Substitutions in a minibinder against a Christensenella YlxR domain protein

The target, a YlxR domain-containing protein from Christensenella: MTRIRRKTNKKVVGLNKKQPVRMCVACRAGKPKRELVRLVRTKEGMLSVDETGKAQGRGAYVCADEACIEKAKKIFPKVMRCEMDETIYEKLMRIACRHGK

The starting binder, 81 residues long: DINEIADFIKSLEPEIKNLDDDDKDDIIAERVDDRFNVDSMIIPFEGDAMVFRLRMKDGSIYLIKMIGIENISIFKVGEEQ

Structure prediction before any mutation:
């Protein structure tokens, strides 16, 4: 029968479909990771946009939205101890342009 | 119960100790959500700290803050009704 076996929480195989949401550092809304742009601090201490999701490190997430990106410029020095240089800023803005208008 | 959540998280250490930090956050959130049937959970970014914001089914909101595995603080930060 049944039971399930309960295939419940104890069975790890492929049943964990839920993705934890991350908070945008600027607007603080919780969104699935795929709706946000991931940034990581590299081993060299520099900020990098991680479009693949495979870069190592704790990711900070921001909406692909100009307002959030502008706020993030002021937030990242404080929380990641990394500045958002012009290269990163321009990359984020290009991504936001592709998502919005 | 807050203490029960903290003890559960400590019990996850063998599973998570070799994971990358972002993966640690995902796994901890997933296991806590599954075991305690939390209404929703959000992972804010707080620098080097591991932080989880939980909404419980009764509407109360708790913040779990961990600096390493040794110290877990959980405190109520709000309530939504």
């Amino acid at each position: 029968m049944t039971r399930i076996r309960r295939k419940t929480n104890k069975k790890v195989v492929g049943l964990n479909k839920k993705q934890p949401v991350r908070m945008c550092v600027a607007c603080r809304a919780g969104k699935p990771k795929r709706e946000l742009v991931r940034l990581v601090r590299t081993k060299e201490g520099m900020l990098s946009v991680d479009e693949t999701g495979k870069a190592q490190g704790r990711g900070a997430y921001v909406c692909a939205d100009e307002a959030c990106i502008e706020k993030a410029k002021k937030i990242f020095p404080k929380v990641m101890r990394c500045e958002m240089d012009e290269t990163i800023y321009e990359k984020l803005m290009r991504i936001a342009c592709r998502h919005g208008k | 119960d807050i203490n029960e959540i903290a003890d559960f998280i400590k019990s996850l250490e063998p599973e998570i100790k070799n994971l990358d930090d972002d993966d640690k956050d995902d796994i901890i959130a997933e296991r806590v959500d599954d075991r305690f049937n939390v209404d929703s959970m959000i992972i804010p970014f707080e620098g080097d700290a591991m932080v989880f914001r939980l909404r419980m089914k009764d509407g109360s909101i708790y913040l779990i803050k961990m600096i390493g595995i040794e110290n877990i603080s959980i405190f109520k930060v709000g309530e939504e009704q």

The site combined basic side chains (target K18, R22, K33, R38, R58 and R81) with nonpolar surface around target P20, V21, M23, V79 and M80. The starting binder faced it with aspartates in and just before its second helix, and with its first strand and the following loop. All structures and outcomes here were computed, and none came from an assay. Each variant was made from, and compared with, the best binder so far, called the working design.

The binder with I42F and F45E was predicted to be a far weaker hit than the start. Binder I42 had rested against target V21, M23 and G30, and binder F45 against target R58, G59, A60, V79 and M80. The variant could not be placed reliably, and this pair alone did not show which substitution was responsible.

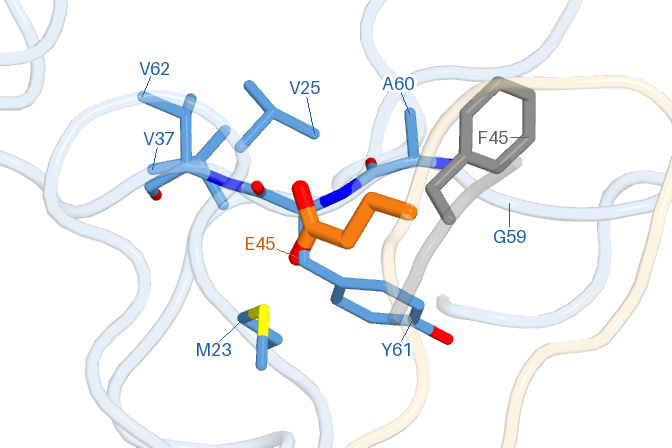
F45E overlaid on the earlier pose near target M23, V25 and A60, with the old side chain gray, the new one orange and target residues blue. In every panel, a dashed line is a polar contact in that particular model; only those that persist from model to model count as bonds in the text.

The F45E form of the binder was modelled as gripping far less tightly. This substitution was enough by itself to leave the complex uncertain. Glutamate might seem a good partner for target R58, but the ring had also covered target V79 and M80, where burying a charge was probably costly.

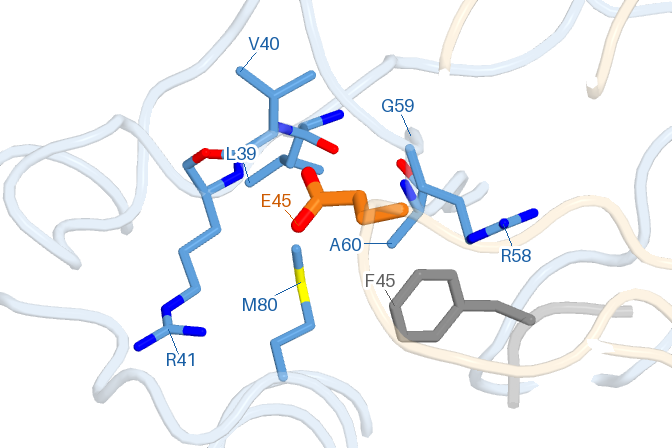
F45E overlaid on the earlier pose near target R58, G59, A60 and M80.

With D20Y and D21Y, expected affinity fell sharply. Binder D20 had touched target Q56 and hydrogen-bonded to the backbone of target G57, while binder D21 lay against target R58. No dependable binding mode remained, perhaps because the hydrogen bond was lost or the rings crowded this loop.

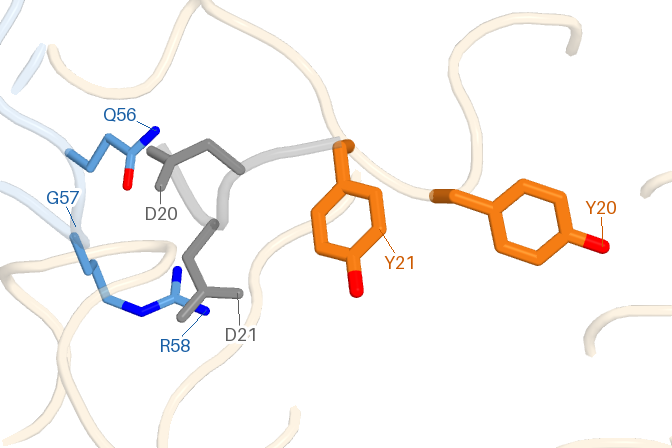
D20Y and D21Y overlaid on the earlier pose beside target Q56, G57 and R58.

Against a variant with D26Q and F45K, the working design remained by far the better predicted binder. Binder D26 had formed salt bridges with target R22 and K33, which neutral glutamine cannot do, and lysine brought a charge to the phenylalanine's largely nonpolar seat. Either could explain why the variant found no clear position.

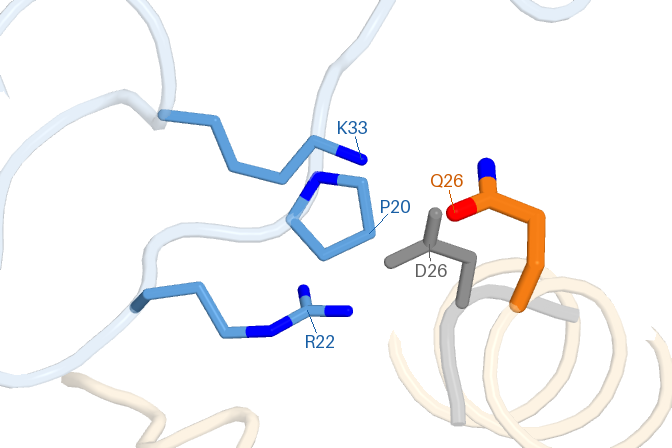
D26Q overlaid on the earlier pose near target P20, R22 and K33.

For predicted binding, D22L was very harmful. Binder D22 had made salt bridges with target R22 and R38, and hydrogen bonds to target Y61 and the backbone of target G59. A leucine side chain can supply none of these, which likely explains the absence of a convincing complex.

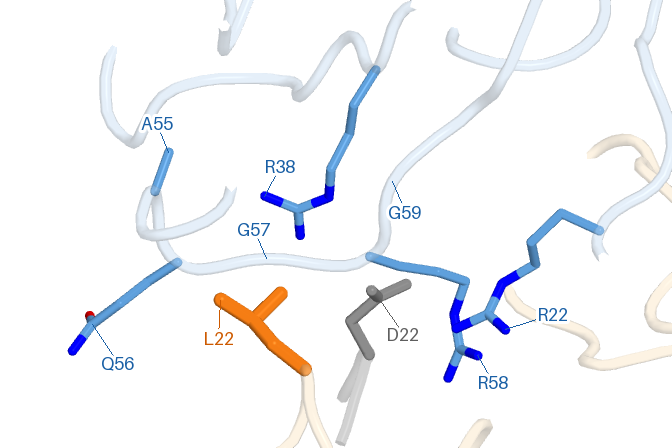
D22L overlaid on the earlier pose among target R22, R38 and G59.

Modelled together, D21F and F45E appeared to impair binding severely. Both original residues had touched target R58, and their replacements could not be located with confidence. Since F45E had been so damaging alone, this said little about a ring at binder position 21.

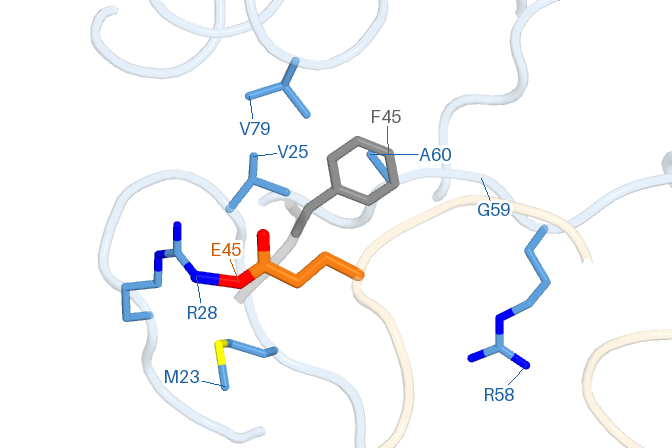
F45E with target M23, R58, A60 and V79.

The binder with D25E and F45E was also a far weaker predicted hit. Binder D25 had formed a salt bridge with target R58, but the variant's placement was too uncertain to show what glutamate did there. F45E again obscured its partner's effect.

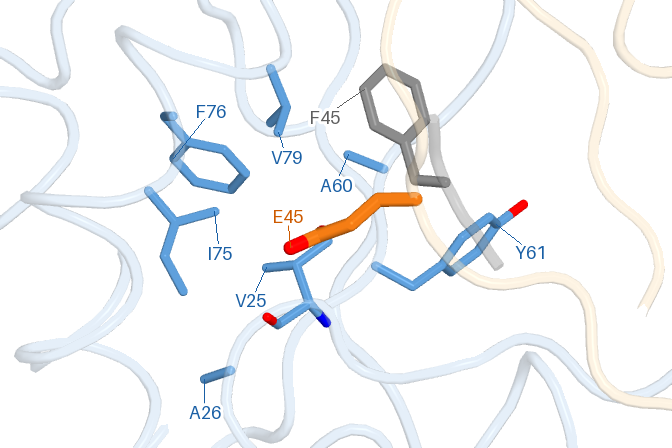
F45E overlaid on the earlier pose near target V25, A60 and V79.

The form carrying I43Y and P44N was computed to hold the target far less tightly. Binder I43 had paired its backbone with target V21 and M23, and binder P44 had leaned on target M23. No trustworthy arrangement emerged, possibly because a bulky ring or the loss of proline's rigidity upset that pairing. The start remained the working design.

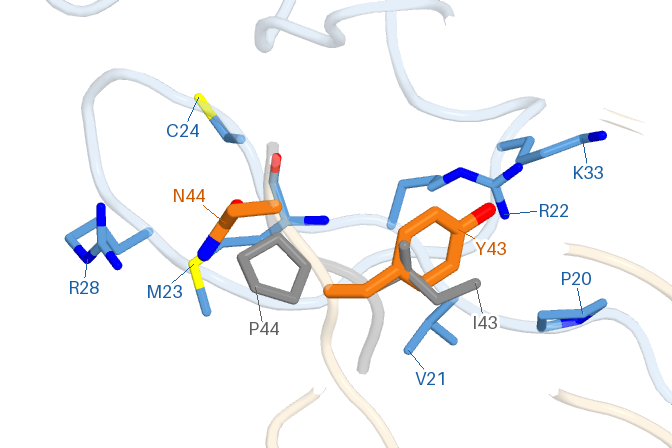
I43Y and P44N overlaid on the earlier pose along target V21, R22 and M23.

With D21W and D25E, expected affinity rose greatly. Binder W21 lay against target R58 as the aspartate had, plausibly offering a broad aromatic face to the arginine. The salt bridge from binder position 25 moved from target R58 to target R22, and the backbone of binder A49 gained a hydrogen bond to target R58. Neither substitution was tested alone, and both entered the working design.

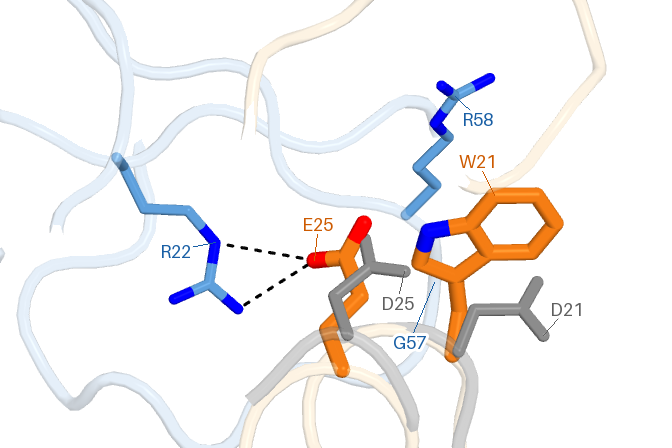
D21W and D25E with target R22, G57 and R58.

Once I27K and D33Q were added, the working design was outperformed in predicted binding. Binder position 27 had no lasting target contact either way, whereas binder Q33 settled against target K18, which the aspartate had by then only grazed. Binder D22 regained its salt bridge to target R22, and binder D26 its contact with target P20. The helix may have seated better, though the credit could not be divided. Both substitutions were kept.

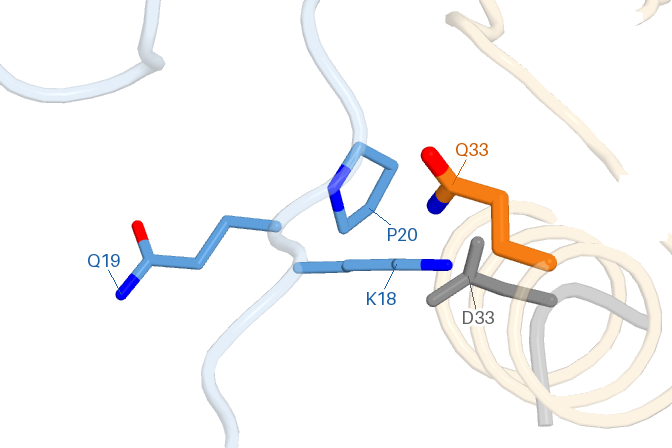
D33Q beside target K18, Q19 and P20.

For modelled binding, I42V was essentially inconsequential. Valine still reached target V21 and M23 but lost target G30, suggesting that this contact mattered little. The working design kept isoleucine.

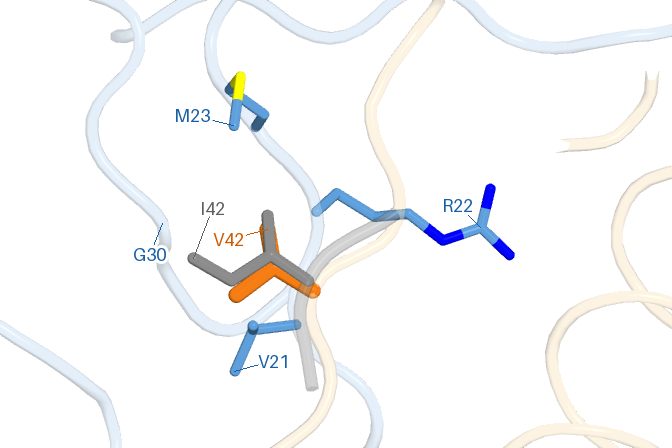
I42V with target V21, M23 and G30.

When I42F was modelled alone, it appeared to impair binding. The ring met target V21, M23 and G30 just as isoleucine had, and binder F45 even added a contact with target V25. The contacts did not explain the decline.

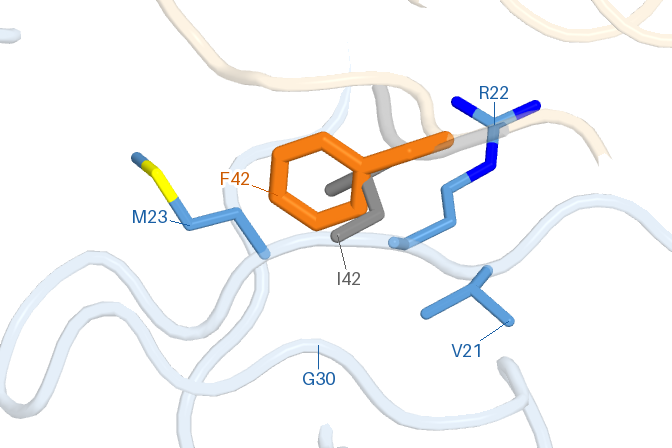
I42F with target V21, M23 and G30.

The binder with D26Q and D48W was predicted to be a far weaker hit. The pair removed the charges behind salt bridges from binder D26 to target R22 and K33, and from binder D48 to target R81, and no well-defined complex remained. Both variants containing D26Q had fared badly, but neither isolated it.

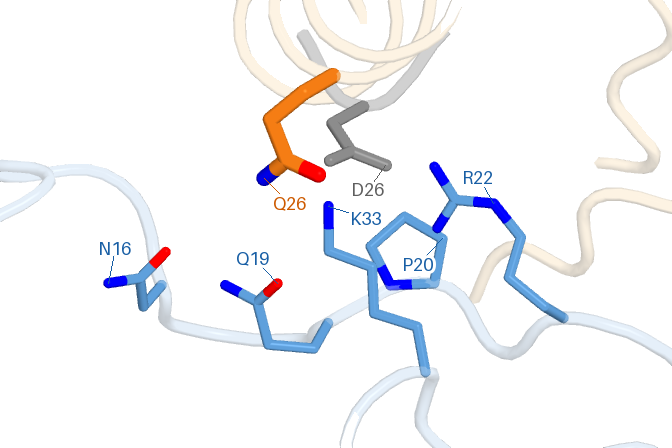
D26Q near target P20, R22 and K33.

The Q33S and I43V form had a looser computed grip. Binder S33 no longer held contact with target K18. Binder V43 preserved the backbone pairing and still touched target R22, but lost target P20. Both side chains were shorter, and either loss of reach could have mattered.

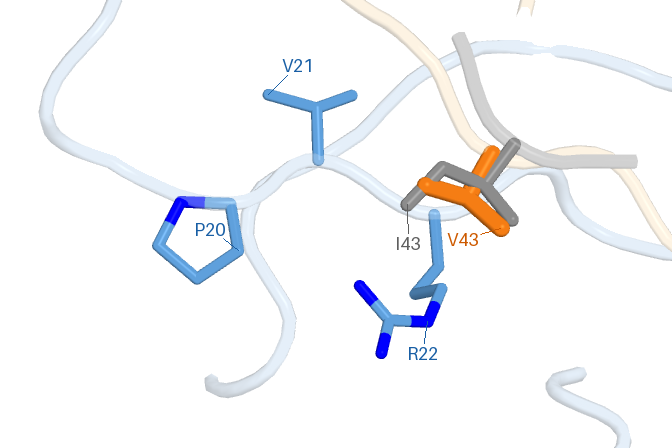
I43V beside target P20, V21 and R22.

With I43L, predicted affinity increased. Isoleucine had touched target P20 and R22 and paired with the backbone of target V21 and M23, whereas leucine simply rested on target M23. The binder strand apparently slid by one residue: its I42 took over the backbone pairing, and its M41 covered target V21, M23 and G30. That register may have outweighed the loss of the salt bridge from binder D22 to target R22 and of some helix packing. L43 was carried forward.

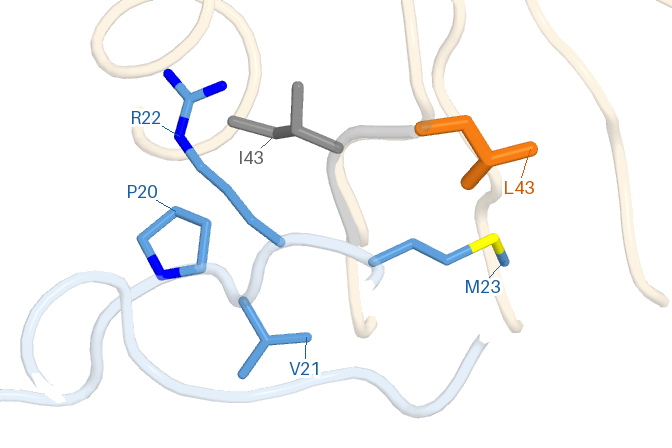
I43L with target P20, V21, R22 and M23.

Compared with an M41S variant, the working design was the better predicted binder. Serine only brushed target V21 and M23, leaving the methionine's patch poorly covered. Binder P44 also lost target M23, and binder R55 came near target K18, a probably unfavorable meeting of positive charges.

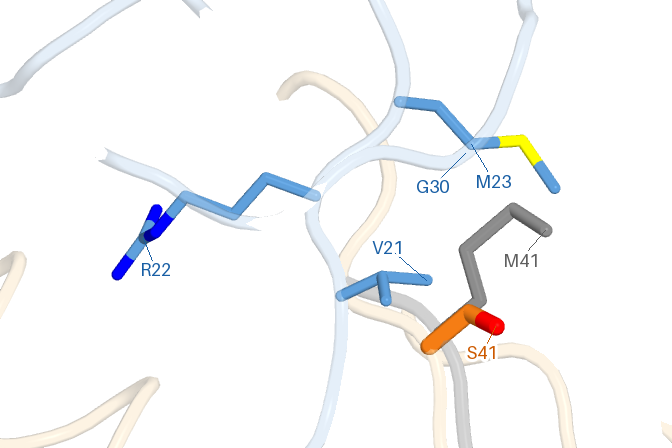
M41S with target V21, M23 and G30.

For computed binding, I42A with F45P was very harmful. Binder A42 still touched target R22 but lost the backbone pairing, and binder P45 reached target R58 and V79 but not M80. Binder E30 also left target P20, and binder M41 left target G30. The segment seemed to have loosened, through either substitution or both.

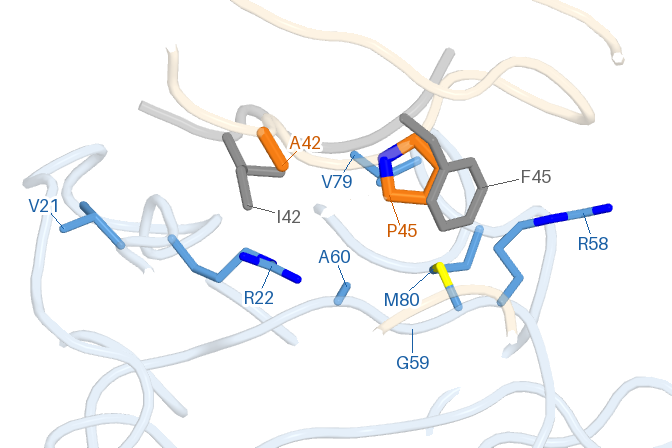
I42A and F45P with target V21, R22, R58, V79 and M80.

In the model, E30V appeared to impair binding. Binder E30 had lain against target P20, while valine merely skimmed target K17, K18 and Q19. Binder M41 traded its packing for a backbone hydrogen bond to target V21, and binder I42 moved against target V21 and M23, suggesting that a helix substitution could disturb the strand too.

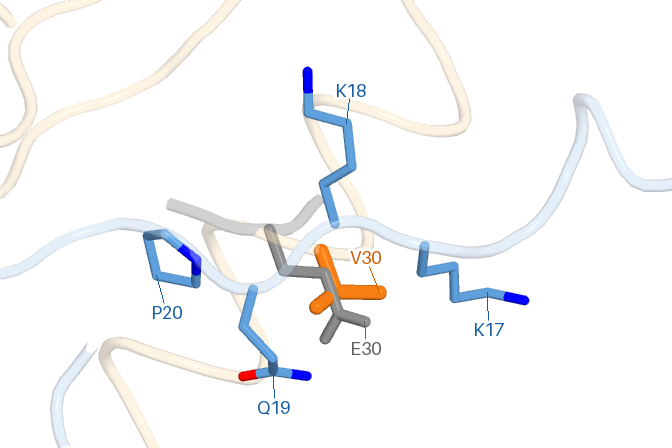
E30V near target K17, K18, Q19 and P20.

The best design overall carried D21W, D25E, I27K, D33Q and I43L, and was predicted to bind far better than the start: DINEIADFIKSLEPEIKNLDWDDKEDKIAERVQDRFNVDSMILPFEGDAMVFRLRMKDGSIYLIKMIGIENISIFKVGEEQ

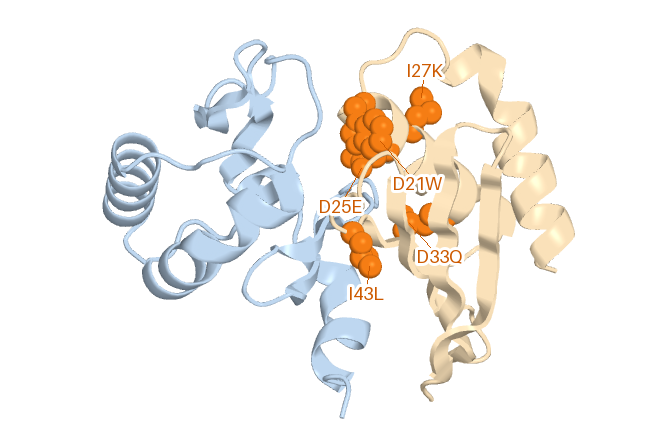
The final complex, with the target pale blue, the binder pale orange and side chains that differ from the start as orange spheres.

The predictions favored an acidic helix facing the target's basic residues. Binder D22, engaging target R38, G59 and Y61, had the clearest support. Binder D20 by target G57, D26 by target R22 and K33, and D48 by target R58 also seemed worth keeping, though they were only replaced in paired substitutions. With the same caveat, the models preferred binder W21 against target R58, binder E25 against target R22 and binder Q33 against target K18. Glutamate served better than valine at binder position 30.

Along the strand and loop, the predictions favored nonpolar side chains: binder M41 and L43 around target M23, binder I42 pairing its backbone with target V21 and M23, and binder F45 spanning target R58, V79 and M80. They argued against a charge at binder position 45, leucine at 22, a small polar residue at 41 and, at least in the earlier register, phenylalanine at 42.